Interviewer: The target is a SnoaL-like domain-containing protein from Gordonia: MSSPASTTLVDSFYAAYNEHAAAVAAGLYAADGLHRDLASGVTASGRDEIARSLAGFVSRMGNARWAVTELLGRDDRFAVHYELTGEWALRDGDVCPVRLPGIHVFILGDGMIRETMDFWSSAEFVRQIGGV

The starting binder is a nanobody: QVQLVETGGGLVQPGGSLKLSCAASGSSIIGYTVGWYRQAPGKQRELVATMDVLGNTNSEDSVKGRFTISRDNAKNTVYLQMNSLKPEDTAVYYCNAKNLLYAGVQYWGQGTQVTVSS

This is the structural model for those sequences.
Amino acid sequence: MSSPASTTLVDSFYAAYNEHAAAVAAGLYAADGLHRDLASGVTASGRDEIARSLAGFVSRMGNARWAVTELLGRDDRFAVHYELTGEWALRDGDVCPVRLPGIHVFILGDGMIRETMDFWSSAEFVRQIGGV
Amino acid sequence: QVQLVETGGGLVQPGGSLKLSCAASGSSIIGYTVGWYRQAPGKQRELVATMDVLGNTNSEDSVKGRFTISRDNAKNTVYLQMNSLKPEDTAVYYCNAKNLLYAGVQYWGQGTQVTVSS
């Protein structure tokens, strides 16, 4: 099941992300695996940094949820179009819902994730939380 | 990773002006709260001014009305306009960027020396 086994790893990634299970998500990576957020410039190297990065993100983005809308690619390289929804706390205590499209690129190997790249827009996020 | 490089420091007479620049590279600073800090010899680093992602600013009382933080997201650059400089403003000035979404993620520049003396 090479094709289903490859997409199973991607499915496990989003299951862990959507449960906010940072250690479970990091455990899907190789020990020297990388997660690169291309919008923020944040790079996490190795499982501990990857777990801390996700934990930090979900601590700030209330009810964060990644919905997969399309999966492209094959073998060990996938591009996954997602929509992130969540809730951002404004300074006055009000909550601003956000809906942010993005792409994760996965590089797999040896049954593990070697690298993820997260492409999204900080400018769109700022636009949504700064709306009238 | 985000890297920050400050320029524009130097020697200036009391009452003079300087404009500091902080060029960011590695990623956009749009999603960052940016700020300037300073550290005089033998003292703790102190906040000078910040600007959040929406453009709201905050300044320490000692520089209020004299120093203005600004940013140009298109140039990925943060500025500090310093007017009516006093000897007490002598310090190394550091640029800082704190990520809005990733708790605990922040970056510092190497600093630029500002010296106010006659």

How does it sit?

Designer: All structures and outcomes here are computational estimates, not measurements. Numbering runs sequentially along each chain, without an antibody scheme.

In the binder's CDR3 loop, Leu100 and Leu101 together cover the target's aromatic Phe57, Trp88, Trp120 and Phe125, while Tyr102 hydrogen-bonds to target Asp37. Binder Ile30, Val53 and Leu54 lie along the target helix spanning Ser122 to Gly130. Binder Gln1, Ser27 and Tyr32 hydrogen-bond to the target backbone between Ala39 and Thr43.

Interviewer: Call the best design so far the parent. What does the binder mutation S27D do?

Designer: Predicted binding is greatly reduced. Ser27 hydrogen-bonds to the backbone of target Ala39, Ser40 and Gly41, whereas the mutant cannot be placed reliably. A negative charge may sit badly near that backbone's carbonyl oxygens.

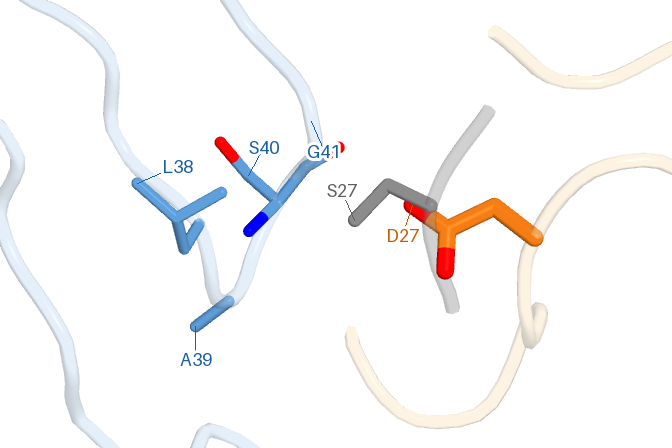
S27D overlaid on the parent's pose near target Ala39, Ser40 and Gly41, with the old side chain gray, the new one orange and target residues blue. In every panel, a dashed line is a polar contact in that particular model; the text goes by what most predictions agree on, which may be fewer bonds.

Interviewer: And L100A?

Designer: The modelled interface improves, making this the parent. Alanine keeps the backbone hydrogen bond to target Arg60 and contact with Trp88 but loses Phe125, while binder Ala103 now reaches target Gly56. The smaller side chain may let the loop settle better.

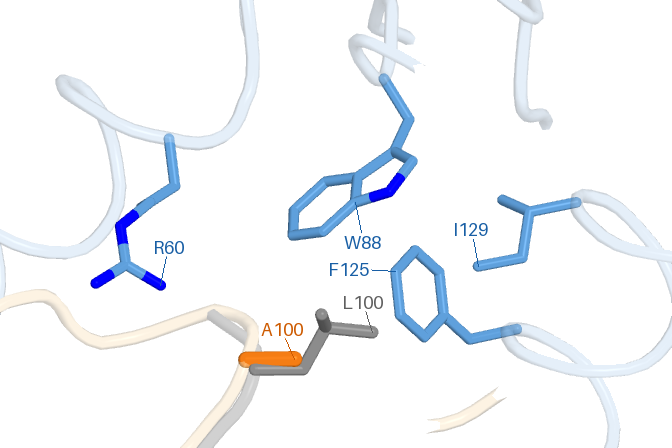
L100A beside target Arg60, Trp88 and Phe125.

Interviewer: What about Y102N/Y107H?

Designer: It ranks far lower, with no dependable pose. Besides bonding to target Asp37, Tyr102 rests against target Val42, Ser53 and Phe57, whereas binder Tyr107 only grazes the surface. Losing the Tyr102 ring is the likelier cause, though the mutations aren't separated.

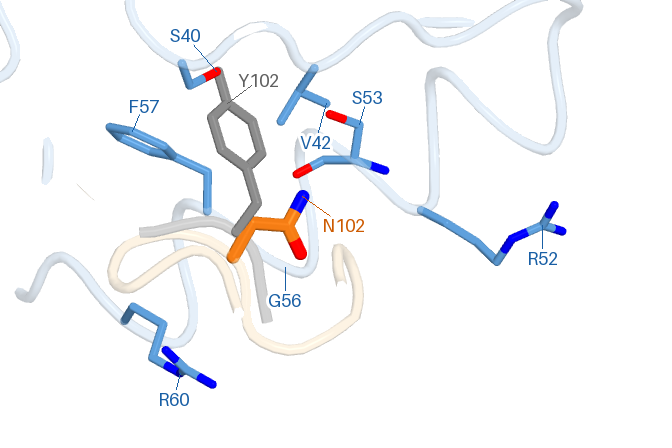
Y102N overlaid on the parent's pose among target Val42, Ser53 and Phe57.

Interviewer: How does G55D/N99Q fare?

Designer: The predicted effect is positive, and both carry forward. Binder position 99 trades a backbone hydrogen bond to target Arg60 for packing against Ser40, and binder Gln1 loses its bond to target Thr43. Position 55 makes no lasting contact either way. These changes don't clearly explain the gain.

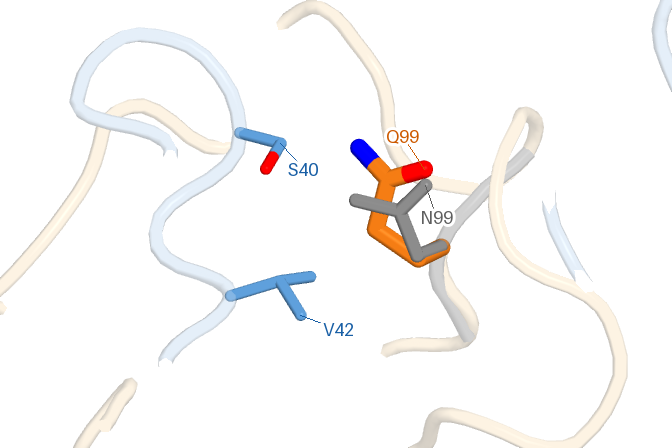
N99Q beside target Ser40 and Val42.

Interviewer: What happens with G31L/Y32L/V53K/V105L?

Designer: This is a much poorer predicted binder, and its placement is uncertain. It removes the tyrosine that bonds to the backbone of target Ser40 and puts a charged lysine near the target's hydrophobic Val126 and Ile129. Either could hurt, but no mutation can be singled out.

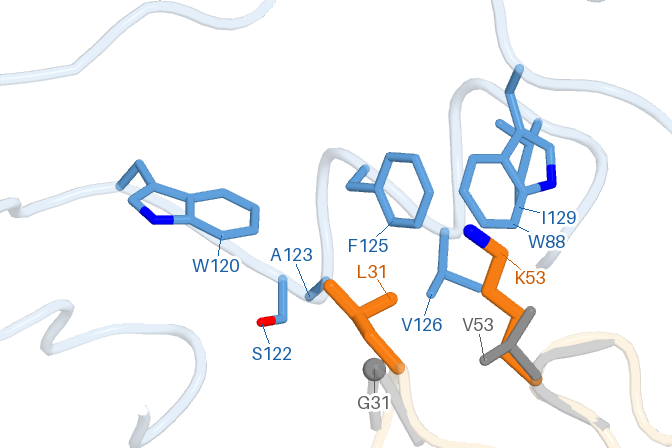
V53K and G31L overlaid on the parent's pose near target Ser122, Val126 and Ile129.

Interviewer: And D52S/L101I?

Designer: Predicted binding is sharply reduced, and no convincing pose emerges. Binder Asp52 only brushes target Arg91, but Leu101 nestles among target Phe57, Trp88, Trp120 and Phe125. Isoleucine is similarly hydrophobic but branches nearer the backbone, so a shape mismatch there is plausible.

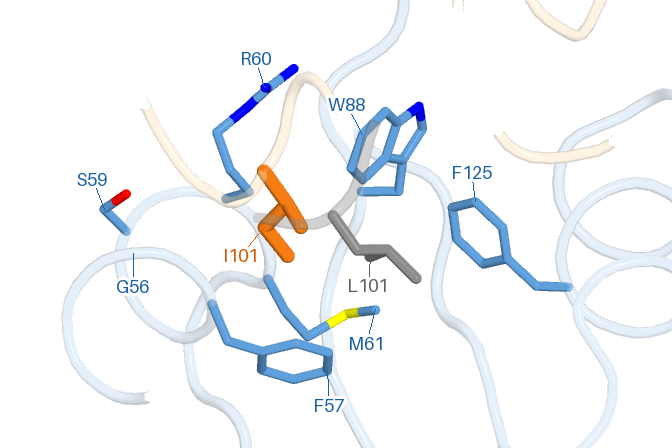
L101I overlaid on the parent's pose among target Phe57, Trp88 and Phe125.

Interviewer: What about G31L/N58D/K98N/A103P?

Designer: It ranks higher and becomes the parent. Where glycine hardly reached target Ser122, Leu31 contacts it along with target Ser40, Trp120 and Phe125. Binder Asp58 gains a salt bridge to the target's positively charged Arg91, while position 98 stays out of contact.

Binder Pro103 still lies against target Gly56 and Arg60, but the backbone hydrogen bond to Gly56 goes, consistent with proline lacking an amide hydrogen. Binder Ser27 also loses its bonds to target Ser40 and Gly41, and Ile30 leaves target Ala123. The credit belongs to the combination.

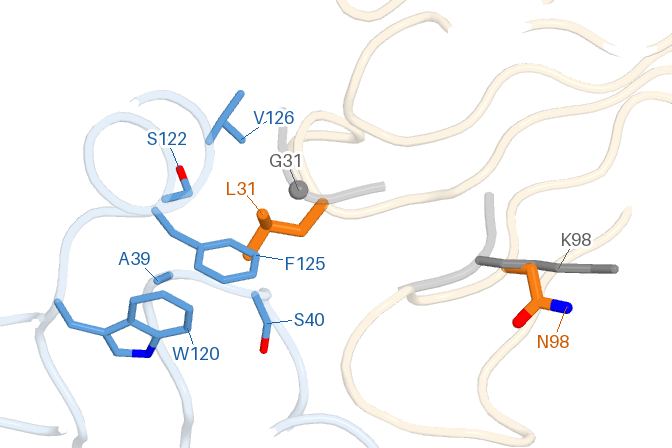
G31L and K98N with target Ser40, Trp120, Ser122 and Phe125.

Interviewer: How does Y32F/V53I/D58P/Y102F compare?

Designer: The modelled interface deteriorates. Binder Phe102 preserves the ring's packing but lacks the hydroxyl that bonds to target Asp37, and Pro58 gives up the salt bridge. Those polar losses may outweigh Ile53's firmer contact with target Ile129. Binder position 32 stays marginal.

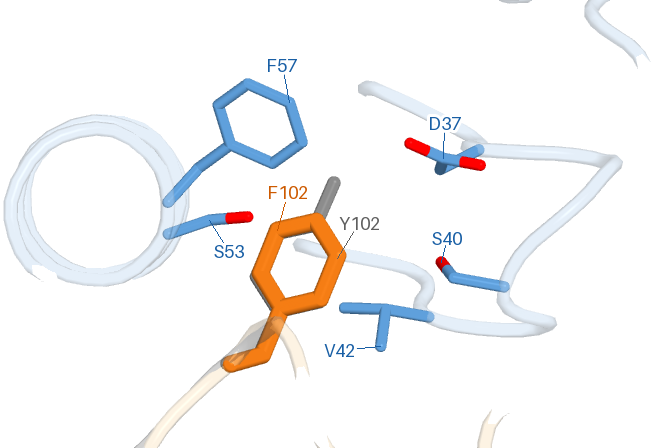
Y102F beside target Asp37, Val42 and Phe57.

Interviewer: And N56I/T57S/N98D/Q99L?

Designer: The predicted effect is negative. Target Arg91 still contacts binder position 56, but its salt bridge switches from Asp58 to Asp52. Position 99 shifts from target Val42 to Ser40, while Ser57 and Asp98 make no persistent contact. Binder Ile30 and Leu31 actually gain packing, so the contacts offer no simple explanation.

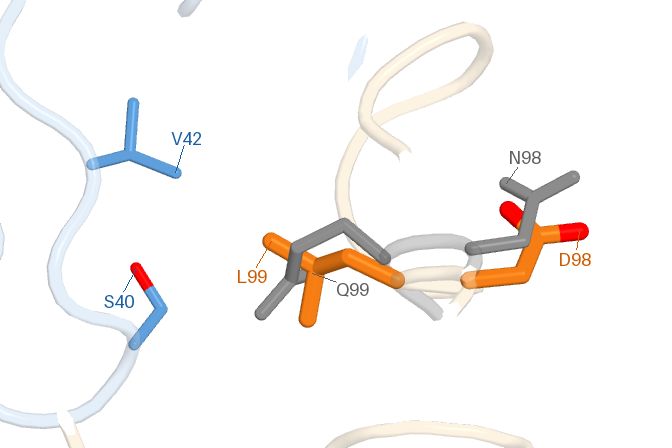
Q99L and N98D with target Ser40 and Val42.

Interviewer: What does D52M do?

Designer: It ranks lower. Both side chains merely skim target Arg91, so contacts don't account for it. Removing a negative charge near that arginine might matter.

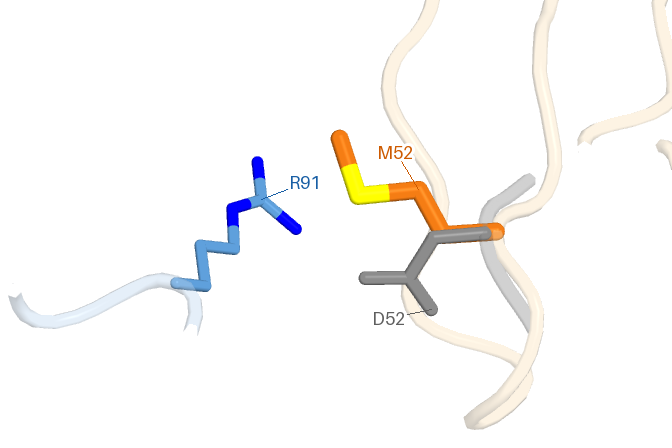
D52M near target Arg91.

Interviewer: And L54W?

Designer: The modelled interface deteriorates markedly. Leucine rests on target Ile129 and Gly130. Tryptophan contacts target Trp88, Leu90 and Ile129 and hydrogen-bonds to Ile129's backbone, yet binder Asp58 loses its salt bridge. The bulky ring may win local contacts by displacing the rest of CDR2.

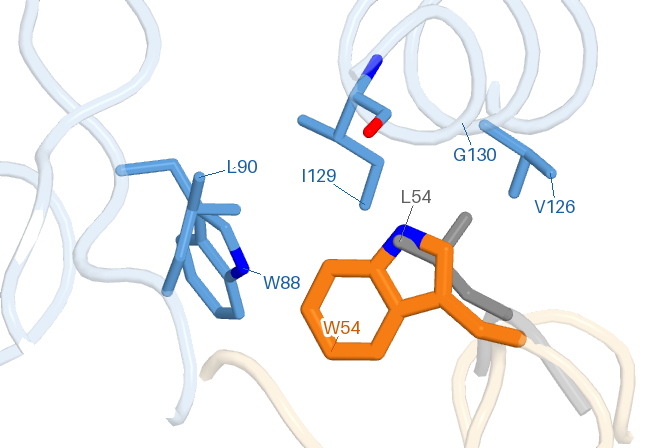
L54W among target Trp88, Leu90, Ile129 and Gly130.

Interviewer: What about S27D/D52Y?

Designer: The predicted effect is strongly negative, leaving no trustworthy pose. In this parent, Ser27 only grazes target Gly41, so lost serine hydrogen bonds are an unlikely cause. Aspartate itself may be unwelcome there, although replacing Asp52 near target Arg91 could contribute.

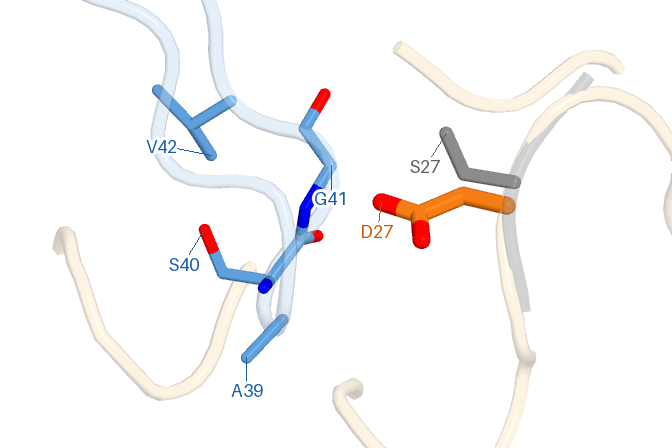
S27D overlaid on the parent's pose near target Ser40, Gly41 and Val42.

Interviewer: How does N56R/D58Y fare?

Designer: It is a poorer predicted binder. Arg56 contacts target Arg91 as asparagine did, but Tyr58 forfeits the salt bridge and finds no stable partner. Removing an acid and adding a base beside an arginine is probably electrostatically unfavorable.

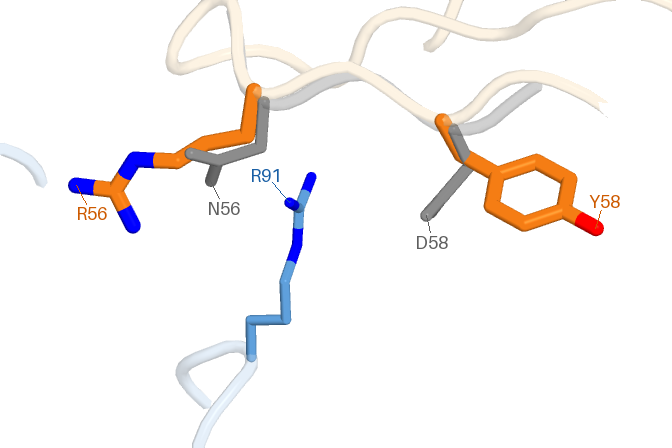
N56R and D58Y near target Arg91.

Interviewer: What happens with L31T?

Designer: Predicted binding is essentially unchanged, and the parent stays. Threonine keeps target Ser122 but loses Ser40, Trp120 and Phe125, and binder Gln99 leaves target Val42. Perhaps in compensation, binder Gln1 makes a backbone hydrogen bond with target Gly41, and Ile30 regains target Ala123. Leucine's broad packing appears dispensable.

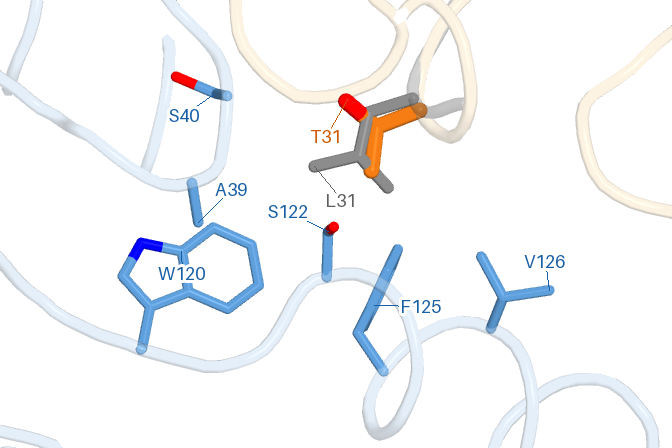
L31T beside target Ser40, Trp120, Ser122 and Phe125.

Interviewer: And V53M/P103Y?

Designer: This mutant ranks lower. Met53 reaches target Trp88 and Phe125, where valine only brushed the helix. Tyr103, however, loses proline's contact with target Arg60 and scarcely meets Gly56. A compact residue may suit that spot better, though methionine could share the blame.

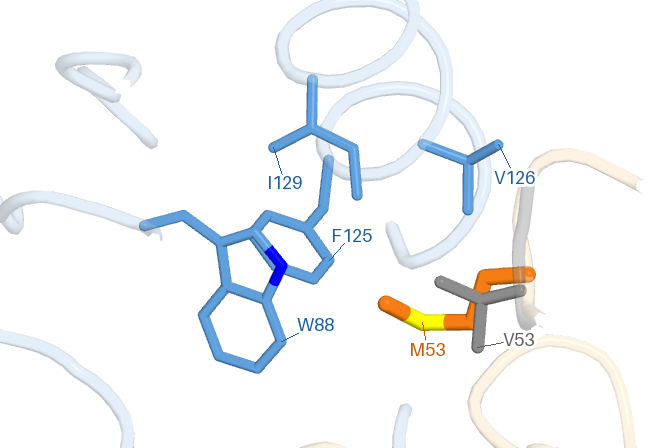
V53M among target Trp88, Phe125, Val126 and Ile129.

Interviewer: What about A100D/Y102P?

Designer: Predicted binding is reduced. Asp100 stays against target Trp88 and swaps its backbone hydrogen bond to target Arg60 for a salt bridge. Pro102 touches target Val42 and Gly56 but loses the Asp37 bond and most of tyrosine's packing, which probably outweighs the new charge pair. Elsewhere, binder Ile30 gains target Ala123 and Gln99 loses target Val42.

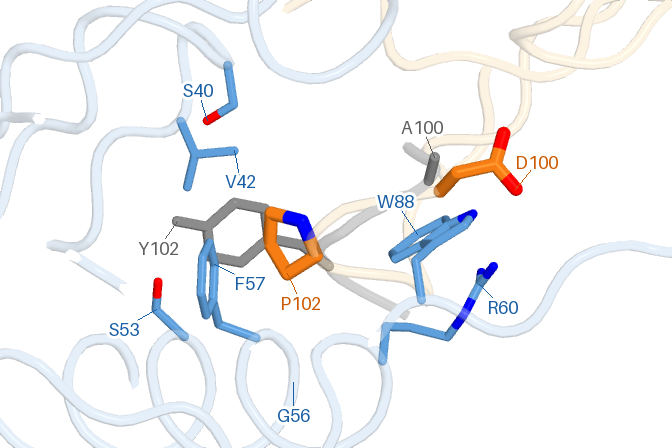
Y102P and A100D with target Val42, Phe57, Arg60 and Trp88.

Interviewer: Which design comes out best overall?

Designer: The one carrying G31L/G55D/N58D/K98N/N99Q/L100A/A103P, which ranks far higher than the start and has a confidently predicted interface: QVQLVETGGGLVQPGGSLKLSCAASGSSIILYTVGWYRQAPGKQRELVATMDVLDNTDSEDSVKGRFTISRDNAKNTVYLQMNSLKPEDTAVYYCNANQALYPGVQYWGQGTQVTVSS

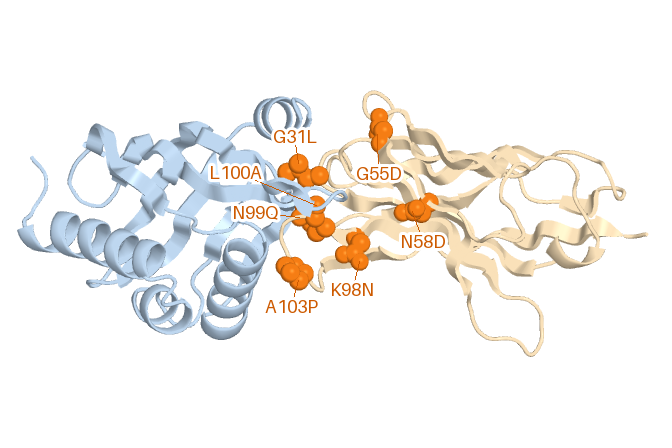
The whole final complex, with the target pale blue, the binder pale orange and side chains that differ from the start as orange spheres.

Interviewer: So what does this target want from a binder?

Designer: The predictions favor a CDR3 with Leu101 in the target's aromatic cluster and Tyr102 supplying both a ring for packing and a hydroxyl for target Asp37. Compact residues flank them: alanine at 100, and alanine or proline at 103. Of these preferences, only alanine over leucine at 100 rests on an isolated mutation.

They also favor acidic Asp52 and Asp58 near target Arg91, and moderately sized hydrophobic residues, Ile30 and Leu54, against the target helix. Binder position 31 accepts leucine or threonine.

They argue against aspartate at binder position 27, tryptophan at 54 and methionine at 52, and, less directly, against replacing Asp58, Leu101 or Tyr102. Extra bulk that gains contacts while disturbing these anchors is predicted to be a poor trade.